Researcher: A tryptophan sits near the end of our target, a U-box domain-containing protein from Pentapetalae, beside a mostly helical surface.

The target sequence is MERNRENLAREGAVGGLIGYLSTAEIHKRSLAPMAMSAIENLLSVATAKDAIINHPSGVKAIVKMVFRVSDHQGSESAVNSLLLICSDSKSAREKAIVDGVLTQLLLLLQSQCNGRIKTKARMLLKLLRSMWNE

Our starting binder, with three helices, is SEFLAKQVTYATLVVALEDVEPPESDEDMDVDEFEKIFKGQVEERLEEIENDPDLTEEEKEEKKKKLKKAAKKVLKKIKKLK

Structure prediction before any mutation:
Amino acid sequence: MERNRENLAREGAVGGLIGYLSTAEIHKRSLAPMAMSAIENLLSVATAKDAIINHPSGVKAIVKMVFRVSDHQGSESAVNSLLLICSDSKSAREKAIVDGVLTQLLLLLQSQCNGRIKTKARMLLKLLRSMWNE
Amino acid sequence: SEFLAKQVTYATLVVALEDVEPPESDEDMDVDEFEKIFKGQVEERLEEIENDPDLTEEEKEEKKKKLKKAAKKVLKKIKKLK
């Protein structure tokens, strides 16, 4: 009972965080970097990771956070999250590419974000490339 | 699929114009299709900005300007692959 409640609570948190990132409301968007960081932290938990990957909008919401036009808050957490889920899941890699992660990474690399974020963006490209060579 | 793999290959080649990591070589690349997809996704983002009810006209113009600037830099690199 307690284990099932914890899993349901984590799935509810995943749904709420993904929903928040997906909305267009400015007030909710001001907390988007914190929501993205919370998603990144949840990816250390297998059931939450699966819930994010299987959510119909989960990967798309993360991909949209990779390049934020106004600033780059949350971009590192988004790239880290994609590195984690794309390393373990072929379906997540395919969803990310379909949802436009390559465009987002190219735009991010042309922006004035810090070098650490750019290094991680290049790591994600290498990860995606290596999966097609095997 | 092979389509997705080619898209990743083209993105890797665009990035390589900025660093020393060698890209995967492929004699039969279709950069025009990659460019078309990139442009379409940028246009979708521009439409999202224009149609955002929570942005002022000044905010819309600033965001579109920043997006167009980044996209122009990427497009220059894509054209070098042709």

Modeller: These structures and outcomes are computed rather than measured, so real binding may differ. Each mutant is compared with the parent sequence, the best binder so far.

Researcher: Does Thr12Glu, in the first helix, make a weaker binder?

Modeller: Yes, it is predicted to be weaker. Threonine rests against target Arg129, whereas glutamate finds no stable partner here despite its complementary charge. Binder Val74 also loses target Leu107.

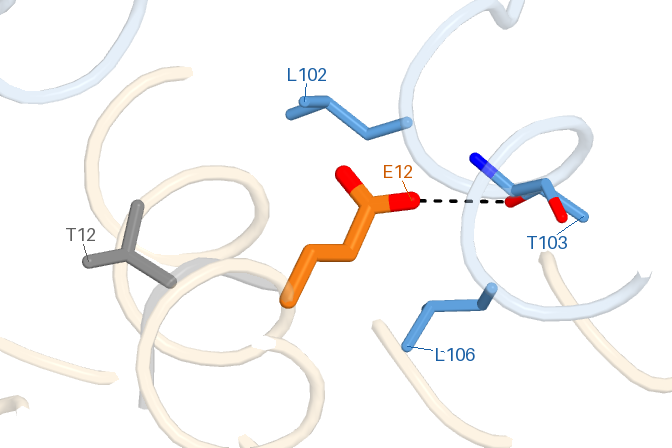
Thr12Glu near target Leu102, Thr103 and Leu106, with the old side chain gray, the new one orange and target residues blue. The close-ups each come from a single predicted structure, whose polar contacts are dashed; only those that persist from model to model count as bonds in the text.

Researcher: Is Phe38Tyr/Gln41Val, in the second helix, going to bind worse?

Modeller: Yes, far worse by prediction, with no reliable placement on the target. Phe38 normally covers target Thr103 and Leu107, while Gln41 hydrogen-bonds to that threonine. Burying a hydroxyl or losing the bond could be responsible.

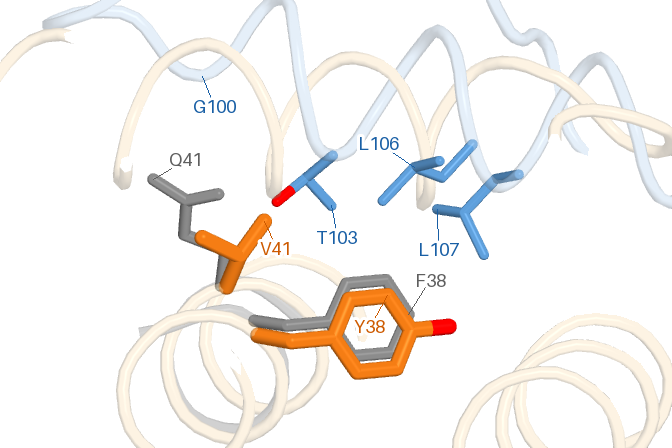
Phe38Tyr/Gln41Val overlaid on the earlier pose, near target Thr103, Leu106 and Leu107.

Researcher: After Val8Trp/Val74Tyr, is binding more or less avid?

Modeller: Much less avid, the prediction suggests, and the binding position is uncertain. Val8 nestles among target Ile97, Leu102, Leu128, Arg129 and Trp132; Val74, in the third helix, meets target Leu106, Leu107 and Gln110. Large rings probably overfill one or both spaces.

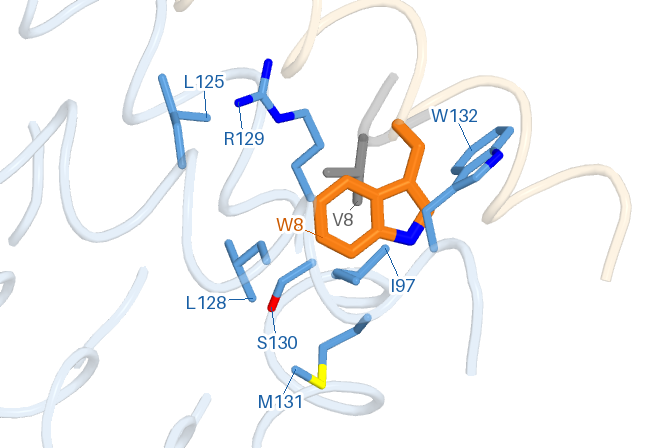
Val8Trp near target Ile97, Leu128, Arg129 and Trp132.

Researcher: Is Leu17Asn/Lys63Glu better, worse or the same?

Modeller: Better, as modelled, so it becomes the parent sequence. Neither residue at loop position 17 makes lasting contact. In the third helix, Glu63 still touches target Val69 but trades a hydrogen bond to target Ser70 for a salt bridge with target Arg29. That may help, though neither substitution is isolated.

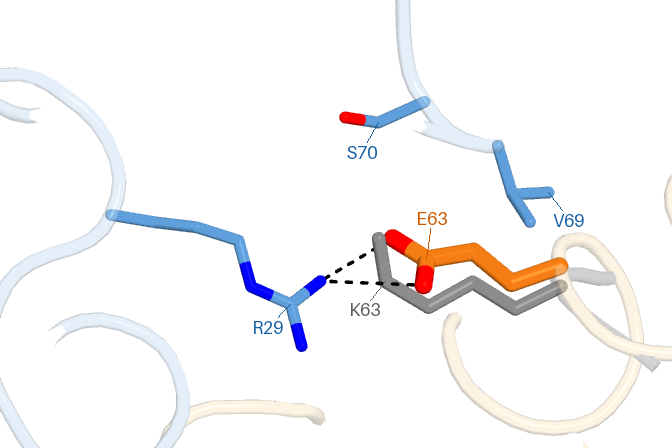
Lys63Glu near target Arg29, Val69 and Ser70.

Researcher: Does Gln41Met/Lys66Arg lose affinity?

Modeller: Yes, predicted affinity falls. Methionine lies against target Gly100 and Thr103 but gives up the hydrogen bond to Thr103. Arg66 keeps target Val69 and adds a bond to the target's Ser70 backbone, which perhaps fails to compensate.

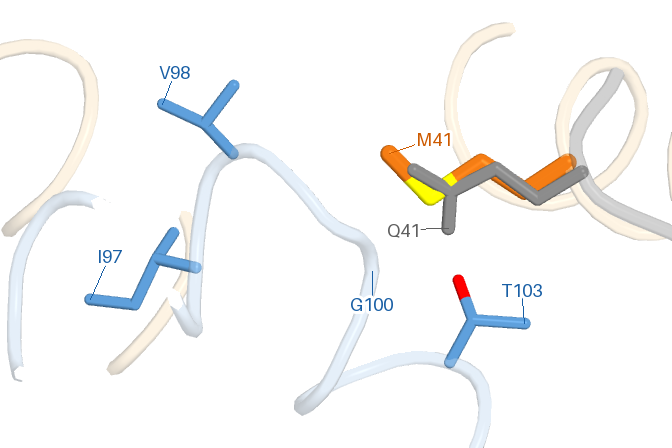
Gln41Met near target Gly100 and Thr103.

Researcher: Would swapping in Leu55Tyr improve our binder?

Modeller: No, it is a lateral change in the predictions. This loop leucine only grazes target Arg29, and tyrosine settles against target Lys28. Binder Thr12 and Glu63 lose packing, possibly offsetting that gain.

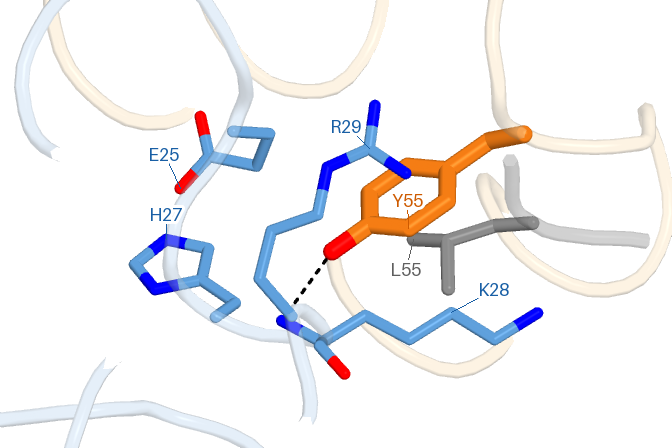
Leu55Tyr near target Lys28 and Arg29.

Researcher: Might Ala11Ile/Ala70Lys weaken binding?

Modeller: Yes, greatly, according to the prediction. Ala11 fits against target Leu102 and Leu106, but isoleucine holds neither, and binder Leu4 and Val8 lose some contacts. Lys70 reaches target Phe67, which alanine only brushes. Crowding at 11 or charge at 70 could be the cause.

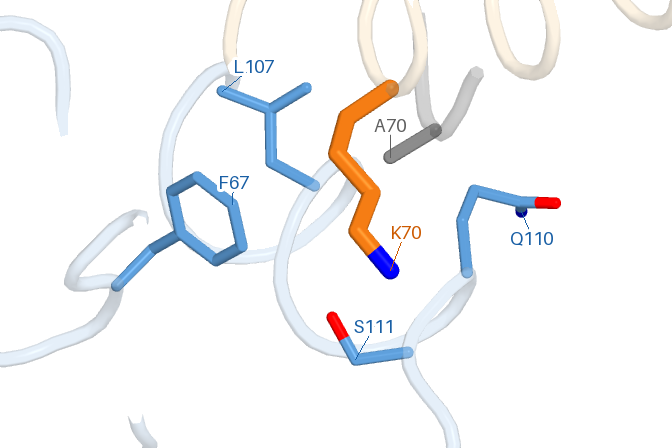
Ala70Lys near target Phe67, Leu107 and Gln110.

Researcher: Will Ala70Ile bind worse?

Modeller: No, it is expected to bind better, and it is our new parent sequence. Alanine scarcely reaches target Phe67, Leu107 and Gln110, while isoleucine sits against them all, apparently filling a largely hydrophobic gap. Binder Lys77 also switches from packing against Gln110 to hydrogen-bonding with it.

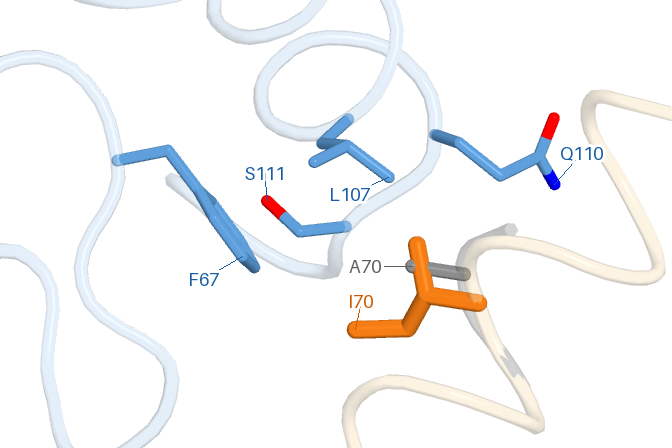
Ala70Ile near target Phe67, Leu107 and Gln110.

Researcher: Does Ser1Leu/Lys77Phe bind more or less avidly?

Modeller: Less avidly, by prediction. Ser1 is loosely placed near target Trp132, and Leu1 bonds to it through the backbone. Phenylalanine touches target Gln110 but cannot keep lysine's hydrogen bond, which may be the greater effect.

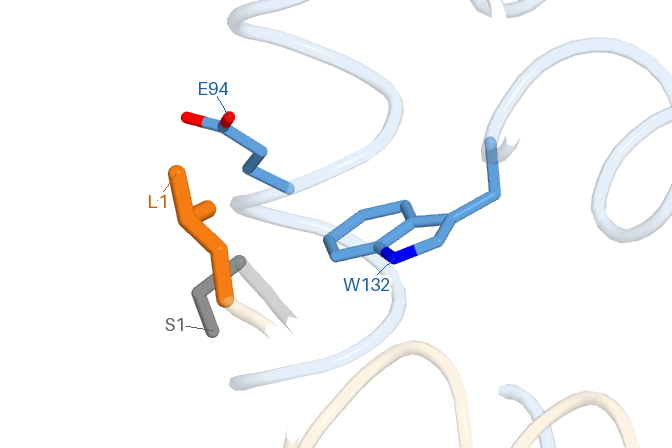
Ser1Leu near target Glu94 and Trp132.

Researcher: How does Ala5Glu/Thr9Ile/Thr12Glu/Lys68Arg compare with the parent sequence?

Modeller: It is computed to bind better, and all four substitutions carry forward. Glu12 now forms a salt bridge with target Arg129 and lies against target Leu125. Glu5 keeps alanine's contact with target Trp132, Ile9 just brushes Arg129, and position 68 stays uninvolved. Binder Asn17 also gains a bond to the target's Arg122 backbone. Since Thr12Glu alone fared worse earlier, its effect seems to depend on the surrounding sequence.

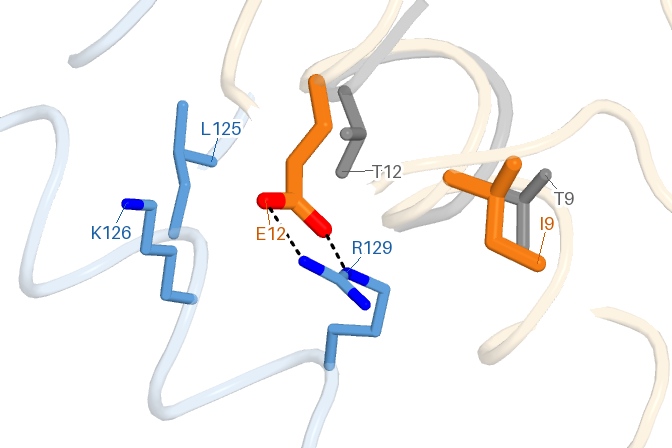
Thr12Glu and Thr9Ile near target Leu125, Lys126 and Arg129.

Researcher: Is affinity lost with Arg45Glu?

Modeller: No, predicted affinity is about preserved, and the parent sequence stays. This second-helix arginine hydrogen-bonds to target Gln104 and the target's Phe67 backbone. Glutamate keeps only the Gln104 bond, so the other bond and the positive charge seem dispensable.

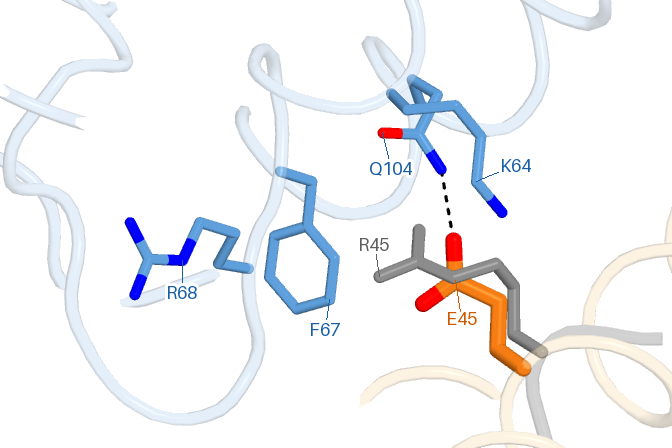
Arg45Glu near target Phe67 and Gln104.

Researcher: Would Glu5Gln/Asn17Leu be an improvement?

Modeller: No, it is modelled as roughly equivalent. Gln5 still meets target Trp132. Leu17 loses asparagine's hydrogen bonds to target Arg122 but lies along it and target Leu125 and Lys126, so nonpolar contact may replace them.

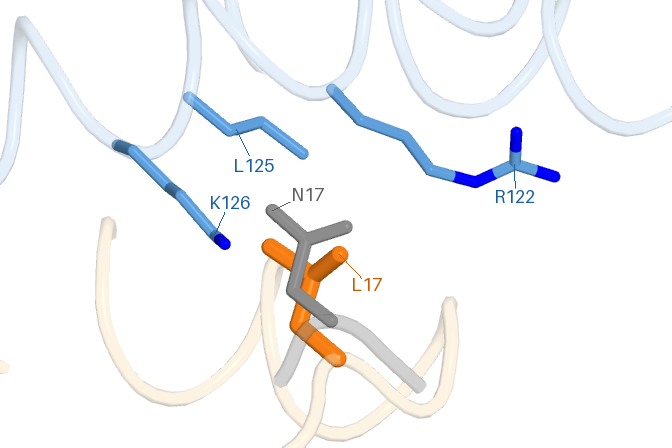
Asn17Leu near target Arg122, Leu125 and Lys126.

Researcher: Is Val8Asp/Phe34His/Glu48Gln/Lys73Leu a weaker binder?

Modeller: Yes, far weaker in the predictions, with no trustworthy bound arrangement. Aspartate brings charge to Val8's hydrophobic pocket, and histidine makes Phe34's contact with target Leu106 more polar. Gln48 cannot keep the salt bridge to target Lys64, and Leu73 replaces a lysine lying against target Gln110. Buried charge is a plausible cause, but it isn't isolated.

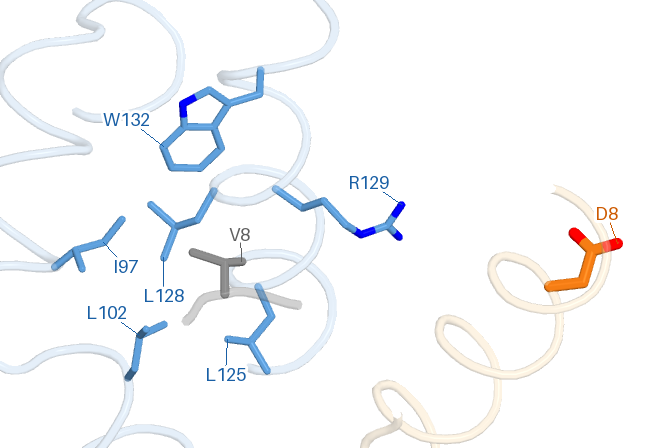
Val8Asp overlaid on the earlier pose, near target Ile97, Leu102, Leu128 and Trp132.

Researcher: Should Glu12Arg/Gln41Leu/Glu63Asp/Lys66Gln bind worse?

Modeller: Yes, the prediction is much worse, and the binder shifts on the target. Arg12 loses the salt bridge to target Arg129, perhaps repelled, and meets target Trp132 instead. Leu41 touches target Thr103 without hydrogen-bonding, while Asp63 and Gln66 keep target Val69. Either lost polar contact may contribute.

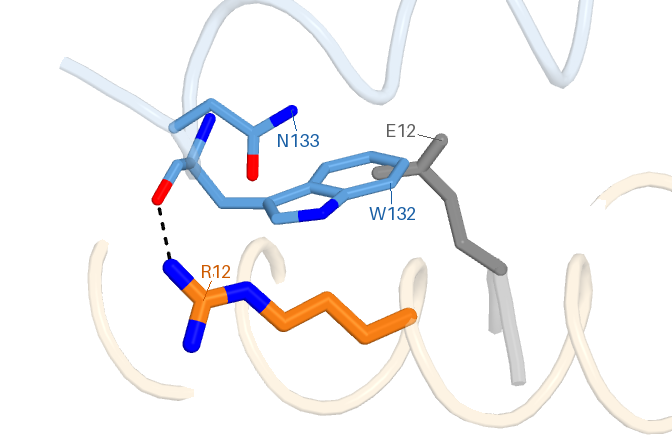
Glu12Arg near target Trp132 and Asn133, with the old binder overlaid on the new pose.

Researcher: With Leu4Asn/Leu55Ile/Ile70Leu/Ala71Leu, is binding more or less avid?

Modeller: Far less avid, as computed. Asn4 nearly loses leucine's contact with target Trp132, while positions 55 and 71 lose faint contacts with target Arg29 and Leu107, respectively. Leu70 keeps isoleucine's partners. Poorer cover of the tryptophan may matter, though the substitutions cannot be separated.

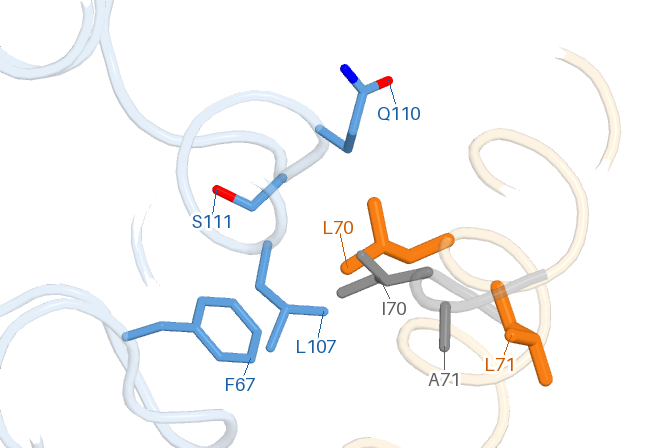
Ile70Leu and Ala71Leu near target Phe67, Leu107 and Gln110.

Researcher: Is Asp54Glu better, worse or the same?

Modeller: About the same, by prediction. This loop aspartate skims target Ile26, His27 and Lys28. The longer glutamate rests against Lys28, but contact at this edge seems to add little.

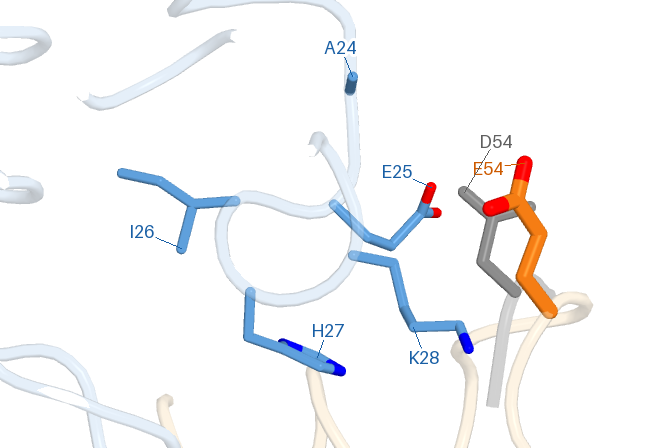
Asp54Glu near target Ile26, His27 and Lys28.

Researcher: Does Val8Pro/Ile9Tyr/Glu48Asp/Ala71Leu give up affinity?

Modeller: Yes, it is expected to. Pro8 keeps most of valine's pocket but loses target Trp132, and proline may distort the helix. The shorter Asp48 loses the salt bridge to target Lys64, and Leu71 no longer brushes target Leu107. Tyr9 gains contact with target Arg129, apparently without making up the difference.

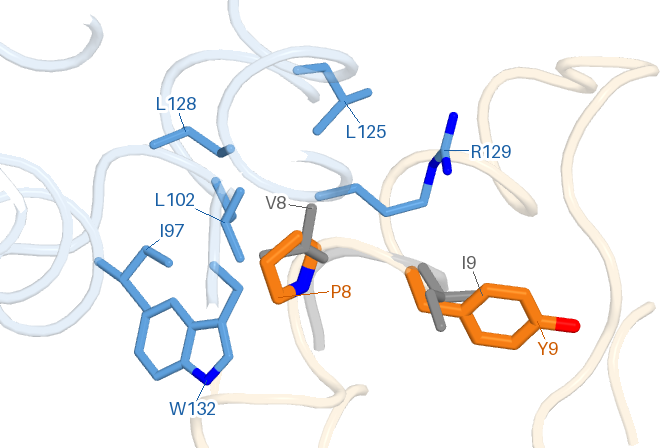
Val8Pro and Ile9Tyr near target Leu102, Leu128, Arg129 and Trp132.

Researcher: Would switching to Gln41Ser/Glu63Lys help?

Modeller: No, the predictions make it a sideways move. Serine keeps both the packing and the hydrogen bond with target Thr103. Lys63 exchanges contact with target Val69 for a bond to target Ser70. Glu63 has no Arg29 salt bridge in this parent sequence, which may explain why its charge seems unimportant.

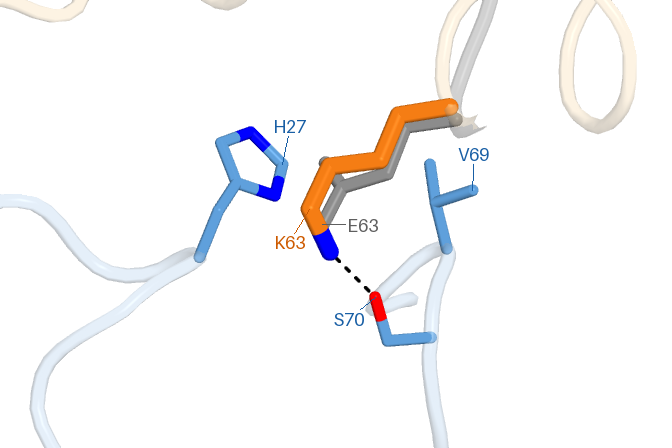
Glu63Lys near target Val69 and Ser70.

Researcher: Does Ile70Lys make the binder weaker?

Modeller: Yes, it is predicted to be much weaker. Lysine keeps target Phe67 and reaches target Ser111, but loses target Leu107 and Gln110. Binder Asn17 also loses contacts. A flexible, charged side chain probably fills this gap poorly.

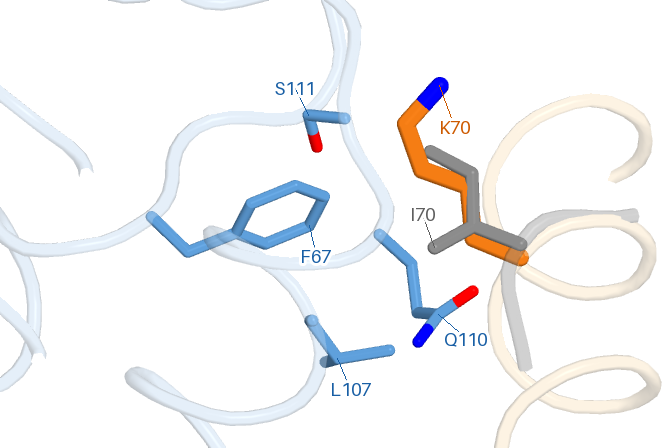
Ile70Lys near target Phe67, Leu107, Gln110 and Ser111.

Researcher: Which design is best overall?

Modeller: The one carrying Ala5Glu/Thr9Ile/Thr12Glu/Leu17Asn/Lys63Glu/Lys68Arg/Ala70Ile. It is predicted to bind far better than the start, with a confidently modelled interface.

Its sequence is SEFLEKQVIYAELVVANEDVEPPESDEDMDVDEFEKIFKGQVEERLEEIENDPDLTEEEKEEEKKKLRKIAKKVLKKIKKLK

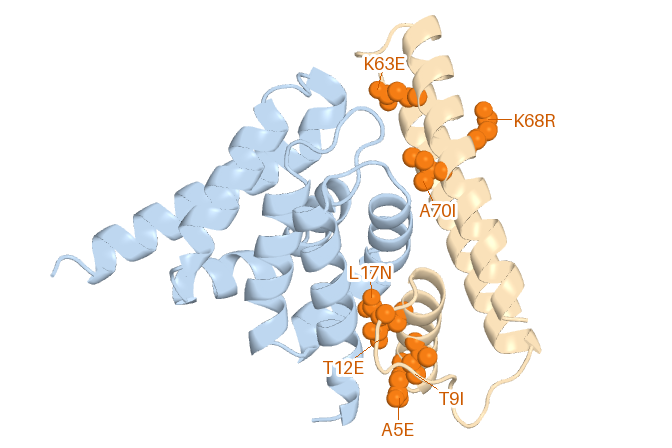
The final complex, with the target pale blue, the binder pale orange and side chains differing from the start as orange spheres.

Researcher: What does this target want from a binder?

Modeller: The predictions favor closely fitted hydrophobic side chains. The clearest case is binder Ile70, against target Phe67, Leu107 and Gln110. They also favor keeping binder Val8 in the pocket beside target Trp132, Leu4 on that tryptophan, and Ala11, Phe34, Phe38 and Val74 along the target's Leu102 to Leu107 stretch, though that evidence comes from combined substitutions.

Around this core, they favor a hydrogen-bonding side chain at binder position 41 for target Thr103, and binder Glu48 and Lys77 for target Lys64 and Gln110. Binder Glu12 suits target Arg129 in the final sequence, but not in the starting one. Binder positions 17, 45, 54, 55 and 63 appear more tolerant.

The predictions argue against lysine at binder position 70 and, less directly, against charge, proline or a large ring at 8, extra bulk at 11 or 74, positive charge at 12 and nonpolar residues at 41.